# Editing a minibinder against FliJ

The target was the flagellar FliJ protein of Fervidobacterium thailandense.

Target sequence: MGFRLEKLLSLKIKEEEVIKHALVSIRLKISELEDEIERSEAYRNEIEQELRIGSVPGAQLSFLLYIKKLQERYIEFLKNKLSGLRSQEEKILAQYLEKRAERKSLEKLKERYVQRELLQMDRKERILIDEIALQRFVRRGERMG

Starting minibinder: MSEKTKKLLAQKAAIKALYEAGLEYLKAFSKENKEGGKKGRKALDAIYNKIMESIDEDLEANQ

Predicted complex (target, then binder):
């Protein structure tokens, strides 16, 4: 295996790790945002239940309707942000899978090269062993002769 | 200036205008119920601050 192939594999491993860390990071942000949306929807549902329970005074009714509307705008804003993050995650995932495939291809090439080197070394060792055995046979024949 | 930055700044201005309108509704509500008005102010401020913090985070990330 060539020195350049080892350096290239090392580079691809590092590139893959950088992208993997970015993927983990954005997935954490997505999870946090999903949790905030869930909490925000629960709060809106609480406001809706207060509105349904009954005789809410006029100014309190107006304020609760306004707060509900503001909370709904917040939820919409968060959902739009989540959609953007999921689109970004898809791009990062595609990049990660590409770099992983590149790294695996280089690892396969290295594996084949190492297997060829081992077979060549084994063949050379067998030739040496046969030469030693032949020398011992010839030397024994010379003494008898 | 990026389009994303223009959008975020516009959203920030719109949320501030809604907050100011909410304060007017809260004035009327507080006259009818002082304790409800205090809780309402806390709720309004909490929502406003959450939205503004999230927009500010997006603005910083866009740098």
């Amino acid at each position: 295996m060539g020195f350049r192939l080892e350096k290239l594999l090392s580079l691809k491993i590092k590139e893959e790790e950088v992208i993997k860390h970015a993927l983990v990071s954005i997935r954490l942000k997505i999870s946090e945002l999903e949790d905030e949306i869930e909490r925000s929807e629960a709060y809106r549902n609480e406001i809706e239940q207060e509105l349904r329970i009954g005789s809410v005074p006029g100014a309190q009714l107006s304020f609760l309707l306004y707060i509900k509307k503001l909370q709904e705008r917040y939820i919409e804003f968060l959902k739009n942000k989540l959609s953007g993050l999921r689109s970004q995650e898809e791009k990062i995932l595609a990049q990660y899978l590409e770099k992983r495939a590149e790294r695996k291809s280089l690892e396969k090439l290295k594996e084949r090269y190492v297997q060829r080197e081992l077979l060549q070394m084994d063949r050379k060792e067998r030739i040496l062993i046969d030469e030693i055995a032949l020398q011992r046979f010839v030397r024994r024949g010379e003494r008898m002769g | 200036m990026s389009e994303k930055t223009k959008k975020l700044l516009a959203q920030k201005a719109a949320i501030k205008a809604l907050y100011e309108a909410g304060l007017e509704y809260l004035k009327a509500f507080s006259k009818e119920n002082k304790e409800g008005g205090k809780k309402g102010r806390k709720a309004l401020d909490a929502i406003y601050n959450k939205i503004m913090e999230s927009i500010d985070e997006d603005l910083e990330a866009n740098q």

All structures and effects on binding described here came from computed models of the complex, not from measurements.

## 1. G22F

G22F, in the binder's first helix, was predicted to weaken binding. The glycine had only grazed target F63 and Y66, and a phenyl ring may have needed more room than they left. The variant could not be placed reliably, so this explanation remained tentative.

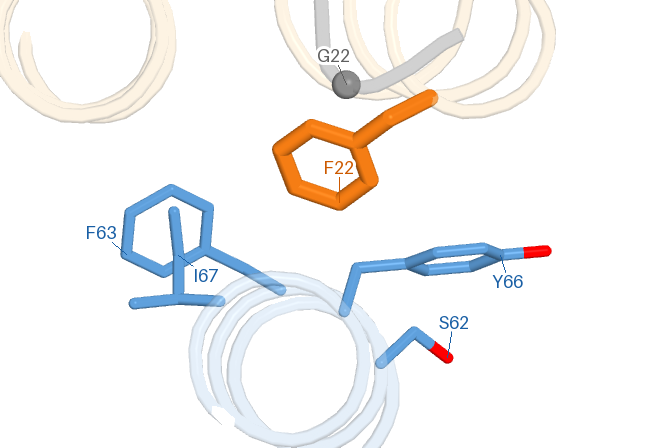
G22F beside target S62, F63, Y66 and I67, with the old side chain gray, the new one orange and target residues blue. In every panel, a dashed line is a polar contact in that particular model; the discussion ignores those that don't recur across predictions.

## 2. E32Q

Computed binding went down with E32Q. At the far end of helix 1, the glutamate had rested against target A59 and hydrogen-bonded to its backbone. A neutral amide might accept that bond less well, but the variant's pose was too uncertain to tell.

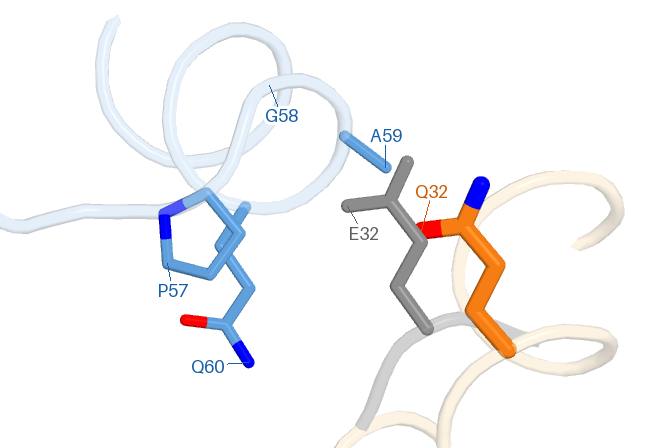
E32Q near target P57, G58, A59 and Q60.

## 3. F29M

F29M, in helix 1, gave a better predicted binder and became the running best. Methionine met the same target residues as phenylalanine, A59, Q60 and F63, perhaps fitting them more easily with its flexible chain. Elsewhere, binder E57 gained a salt bridge to target K81, while binder D58 stopped packing against that lysine and E32 lost its backbone hydrogen bond.

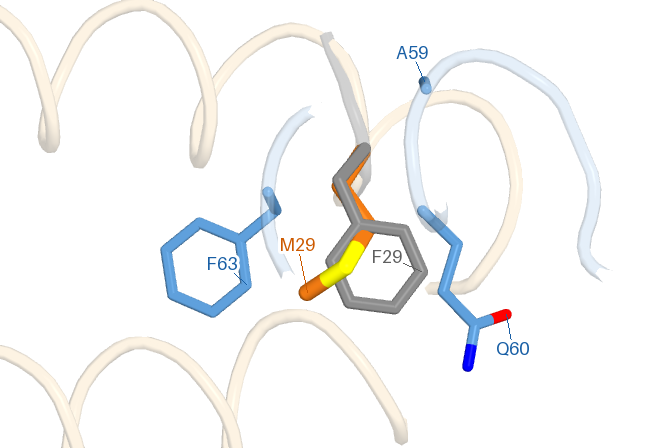
F29M with target A59, Q60 and F63.

## 4. I51A

I51A, in helix 2, was predicted to strengthen binding and joined F29M in the running best. Isoleucine had touched target L70 and Y74, whereas alanine reached only Y74. Binder L18 picked up target K69, and binder D58 again lay against target K81, suggesting that less bulk let the helices settle more closely.

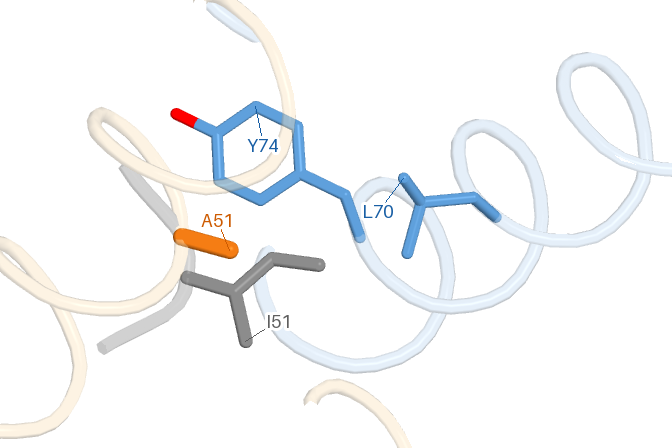
I51A with target L70 and Y74.

## 5. G22E

With G22E, computed binding fell sharply, and no trustworthy pose emerged. Replacing this helix 1 glycine probably forced both bulk and charge against target F63 and Y66, where a carboxylate would be costly to bury.

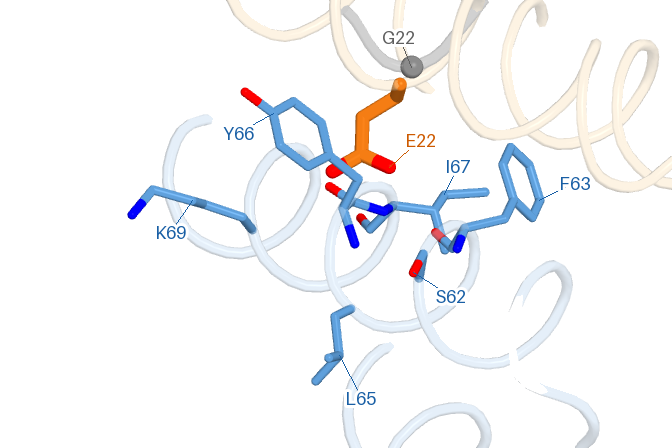
G22E laid onto the earlier pose, with target S62, F63, L65, Y66, I67 and K69.

## 6. K50W

K50W, in helix 2, made a much poorer predicted binder. The lysine had lain along target Y74 and formed a salt bridge with target E36. Tryptophan could not supply that charge and may also have been too large, though the model offered no dependable arrangement in which to check.

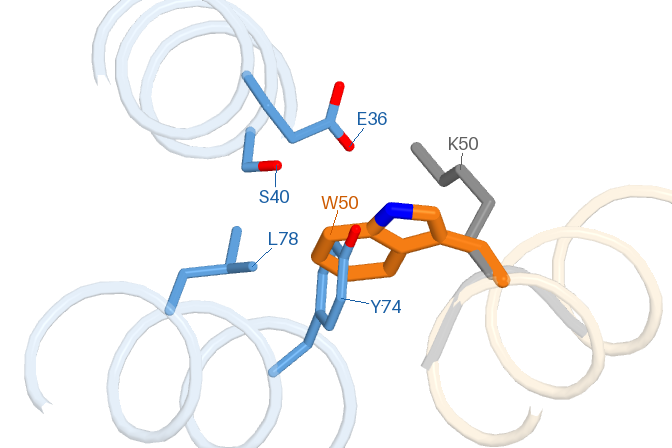
K50W laid onto the earlier pose, with target E36, S40, Y74 and L78.

## 7. Q11E/Y25S

Computed binding went up with Q11E/Y25S, and both helix 1 edits entered the running best. E11 kept the glutamine's contact with target F77 and added packing and a salt bridge with target R73. S25 retained target S62 and F63 but gave up the tyrosine's contact with Y66.

Binder L18 also left target Y66, binder I47 reached target Y74, and binder S54 traded packing against target F77 for a hydrogen bond to K81. Either the new charge pair or the smaller residue could have helped; neither edit was tried alone.

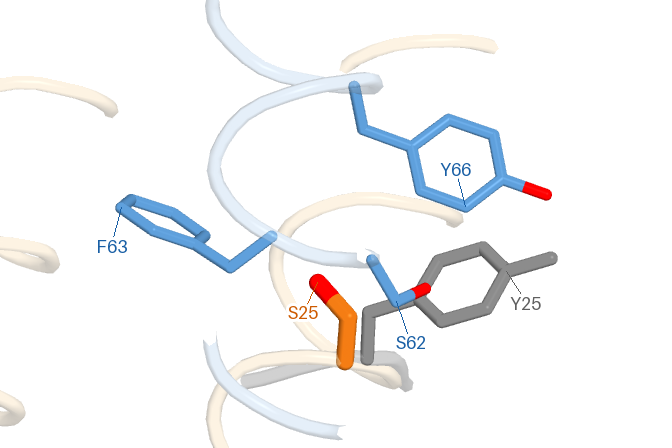
Y25S with target S62, F63 and Y66.

## 8. Y48H

Y48H left predicted binding essentially unchanged and was not kept. Both rings only brushed target L70, so this helix 2 position seemed to contribute little.

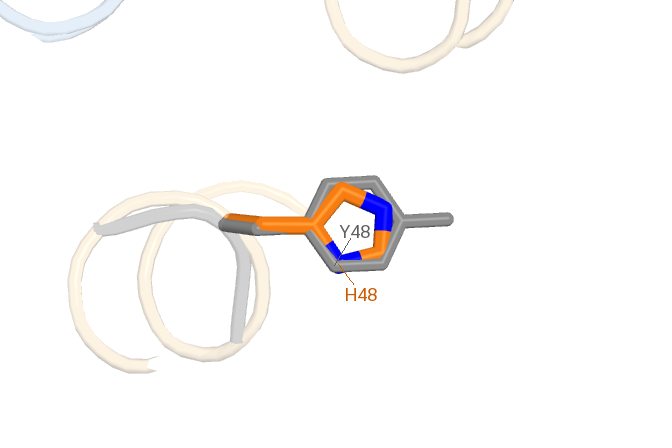
Y48H, with no target residue close enough to be drawn.

## 9. G22Q/S54A

The G22Q/S54A variant was a poorer predicted binder than the running best. In helix 1, Q22 reached well beyond the glycine, contacting target Y66 and L70 and hydrogen-bonding to the Y66 backbone. In helix 2, A54 exchanged the serine's hydrogen bond to target K81 for contact with F77.

However, binder I15, A21 and S25 lost their packing against target L70, Y66 and S62, respectively. The glutamine may have propped helix 1 away, consistent with the other position 22 variants, although this pair alone could not assign the blame.

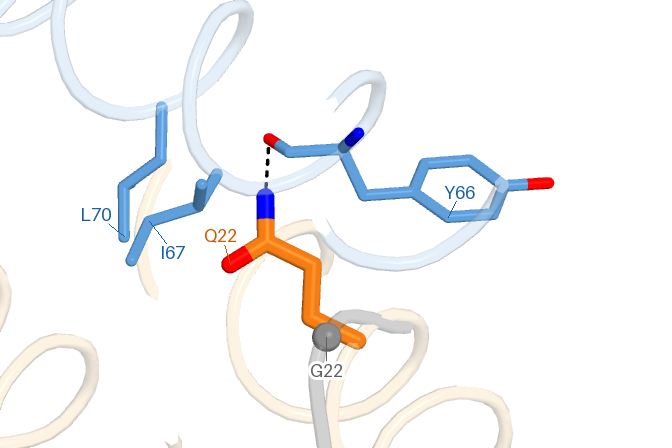
G22Q with target Y66, I67 and L70.

## 10. D58S

Computed binding barely moved with D58S, so aspartate stayed. Late in helix 2, the serine gave up the packing and salt bridge with target K81 and only skimmed that residue and F77. Binder S54 regained target F77, and binder E57 still paired with K81, which may have cushioned the loss.

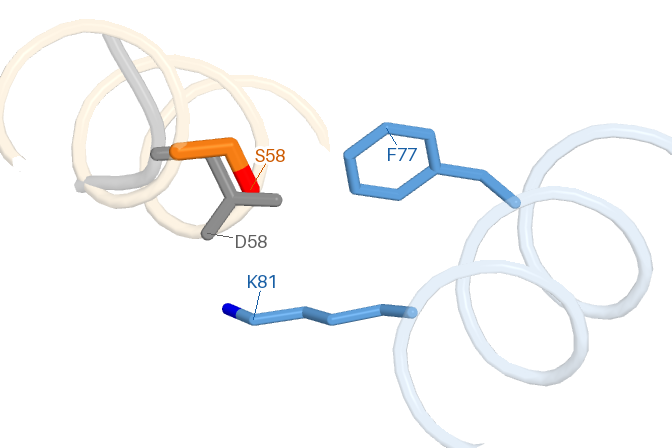
D58S near target F77 and K81.

## 11. L18K

L18K was predicted to weaken binding. Midway along helix 1, leucine had nestled against target K69, L70 and R73; lysine kept only the latter two. A positive charge between basic target residues was probably unwelcome. Binder S25 gained hydrogen bonds to target S62 and the F63 backbone, but binder I15 lost target L70.

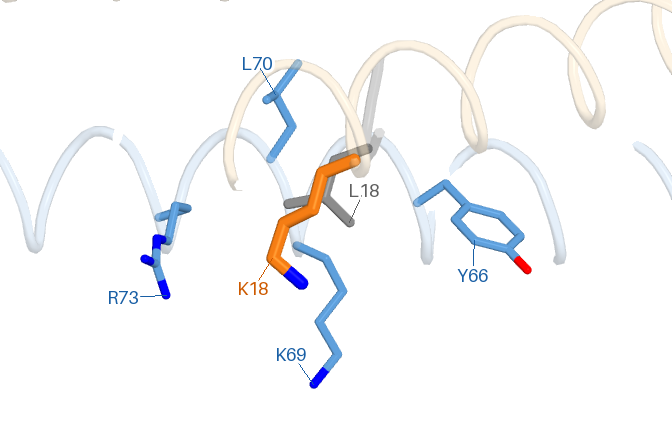
L18K with target Y66, K69, L70 and R73.

## 12. A51M

A51M lowered computed binding. The methionine extended from helix 2 to touch target R73 as well as Y74, but binder L8 and E11 lost target F77, and binder S25 lost target S62. As with the original isoleucine, a larger side chain here seemed to hinder packing elsewhere.

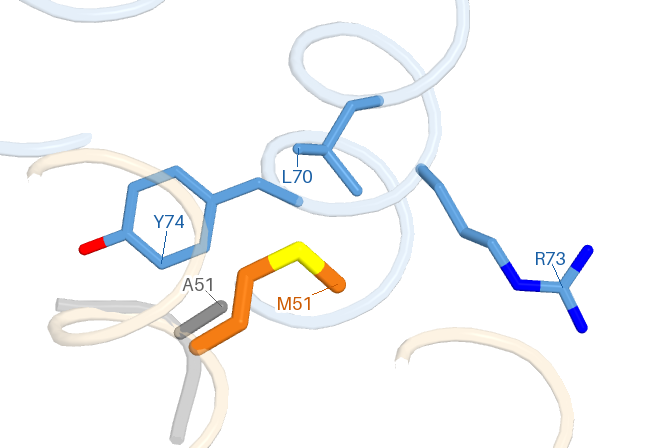
A51M with target L70, R73 and Y74.

## 13. A14Y

A14Y made no appreciable difference to predicted binding and was set aside. In helix 1, tyrosine lay against target R73, which alanine had hardly reached. Aromatic rings often pair well with arginine, and the contacts did not explain the lack of benefit.

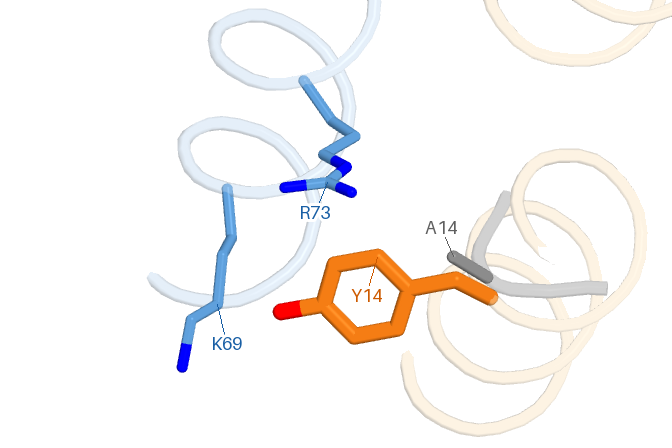
A14Y near target K69 and R73.

## 14. A21V

Predicted binding held about level with A21V, and the running best kept alanine. Both residues met target Y66 from helix 1, so valine's extra methyl groups were apparently tolerated without finding a new partner.

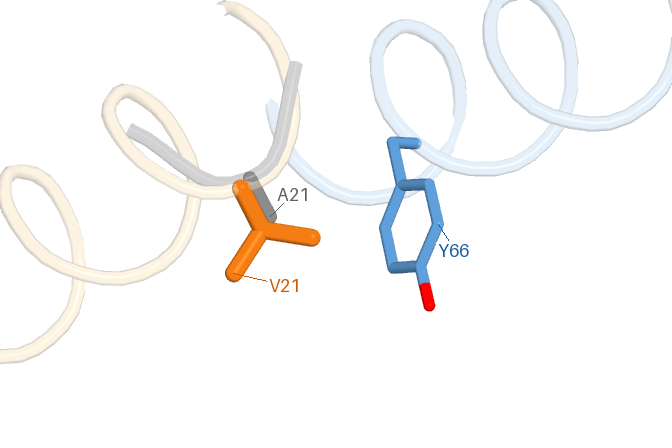
A21V with target Y66.

## 15. S54A

On its own, S54A was about neutral for computed binding and was not retained. This helix 2 position again swapped a hydrogen bond to target K81 for packing against F77, while binder A14 gained target R73. That pointed to G22Q as the likely liability in the earlier pair.

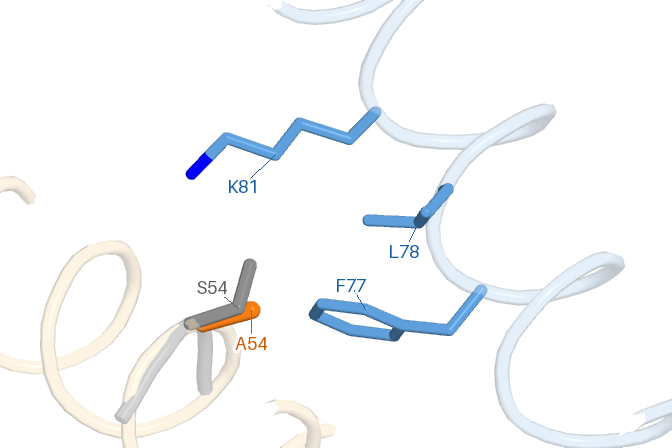
S54A with target F77, L78 and K81.

## 16. A43S

A43S gave a comparable predicted binder and was not carried forward. In helix 2, alanine had been on the fringe of target Y43 and I67. Serine hydrogen-bonded to Y43, perhaps gaining no more than it gave up in bonds to water.

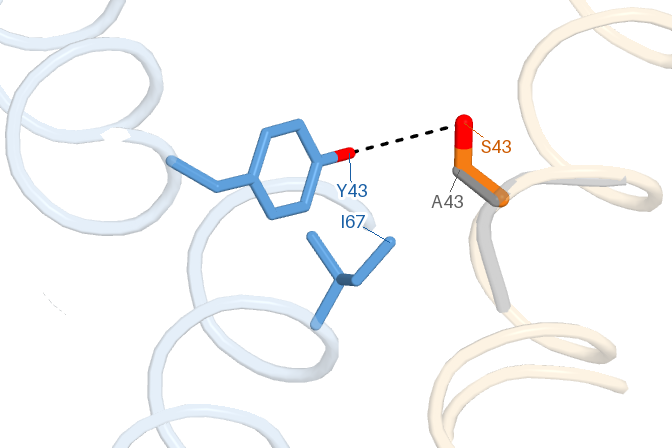
A43S with target Y43 and I67.

## The final design and what FliJ favors

The overall best was the seventh variant, carrying Q11E/Y25S/F29M/I51A. It was a far better predicted binder than the start, with a confidently modelled interface.

Final sequence: MSEKTKKLLAEKAAIKALYEAGLESLKAMSKENKEGGKKGRKALDAIYNKAMESIDEDLEANQ

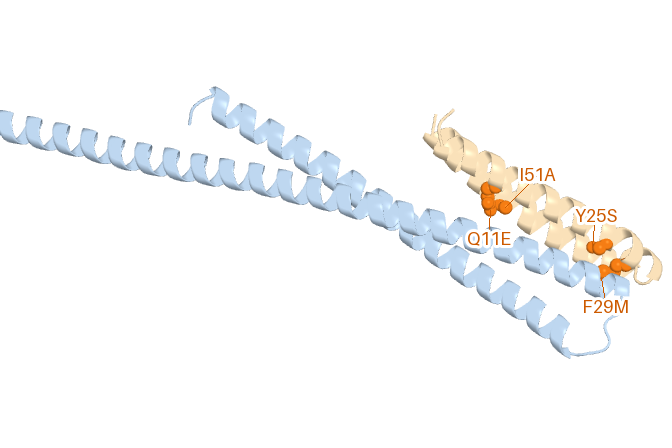
The final complex, with the target pale blue, the binder pale orange and side chains differing from the start as orange spheres.

The predictions favor two helices laid along the target's hydrophobic stripe of F63, Y66, I67, L70, Y74 and F77. Binder L8, I15, L18, A21, L26, L44, I47 and I55 supply nonpolar packing, and methionine is preferred to phenylalanine at position 29. Around this core, the models pair binder K50 with target E36, binder E11 with target R73, and binder E57 and D58 with target K81. The D58 bridge appears dispensable, and E11 is supported only together with S25.

The predictions also favor small residues where the helices seem to approach closely: glycine at binder position 22 and alanine at 51. They argue against enlarging either, placing lysine at 18, or replacing K50 with tryptophan and, less certainly, E32 with glutamine. Binder positions 14, 21, 43, 48 and 54 tolerated the edits tried, but an added local contact was not enough to raise computed binding.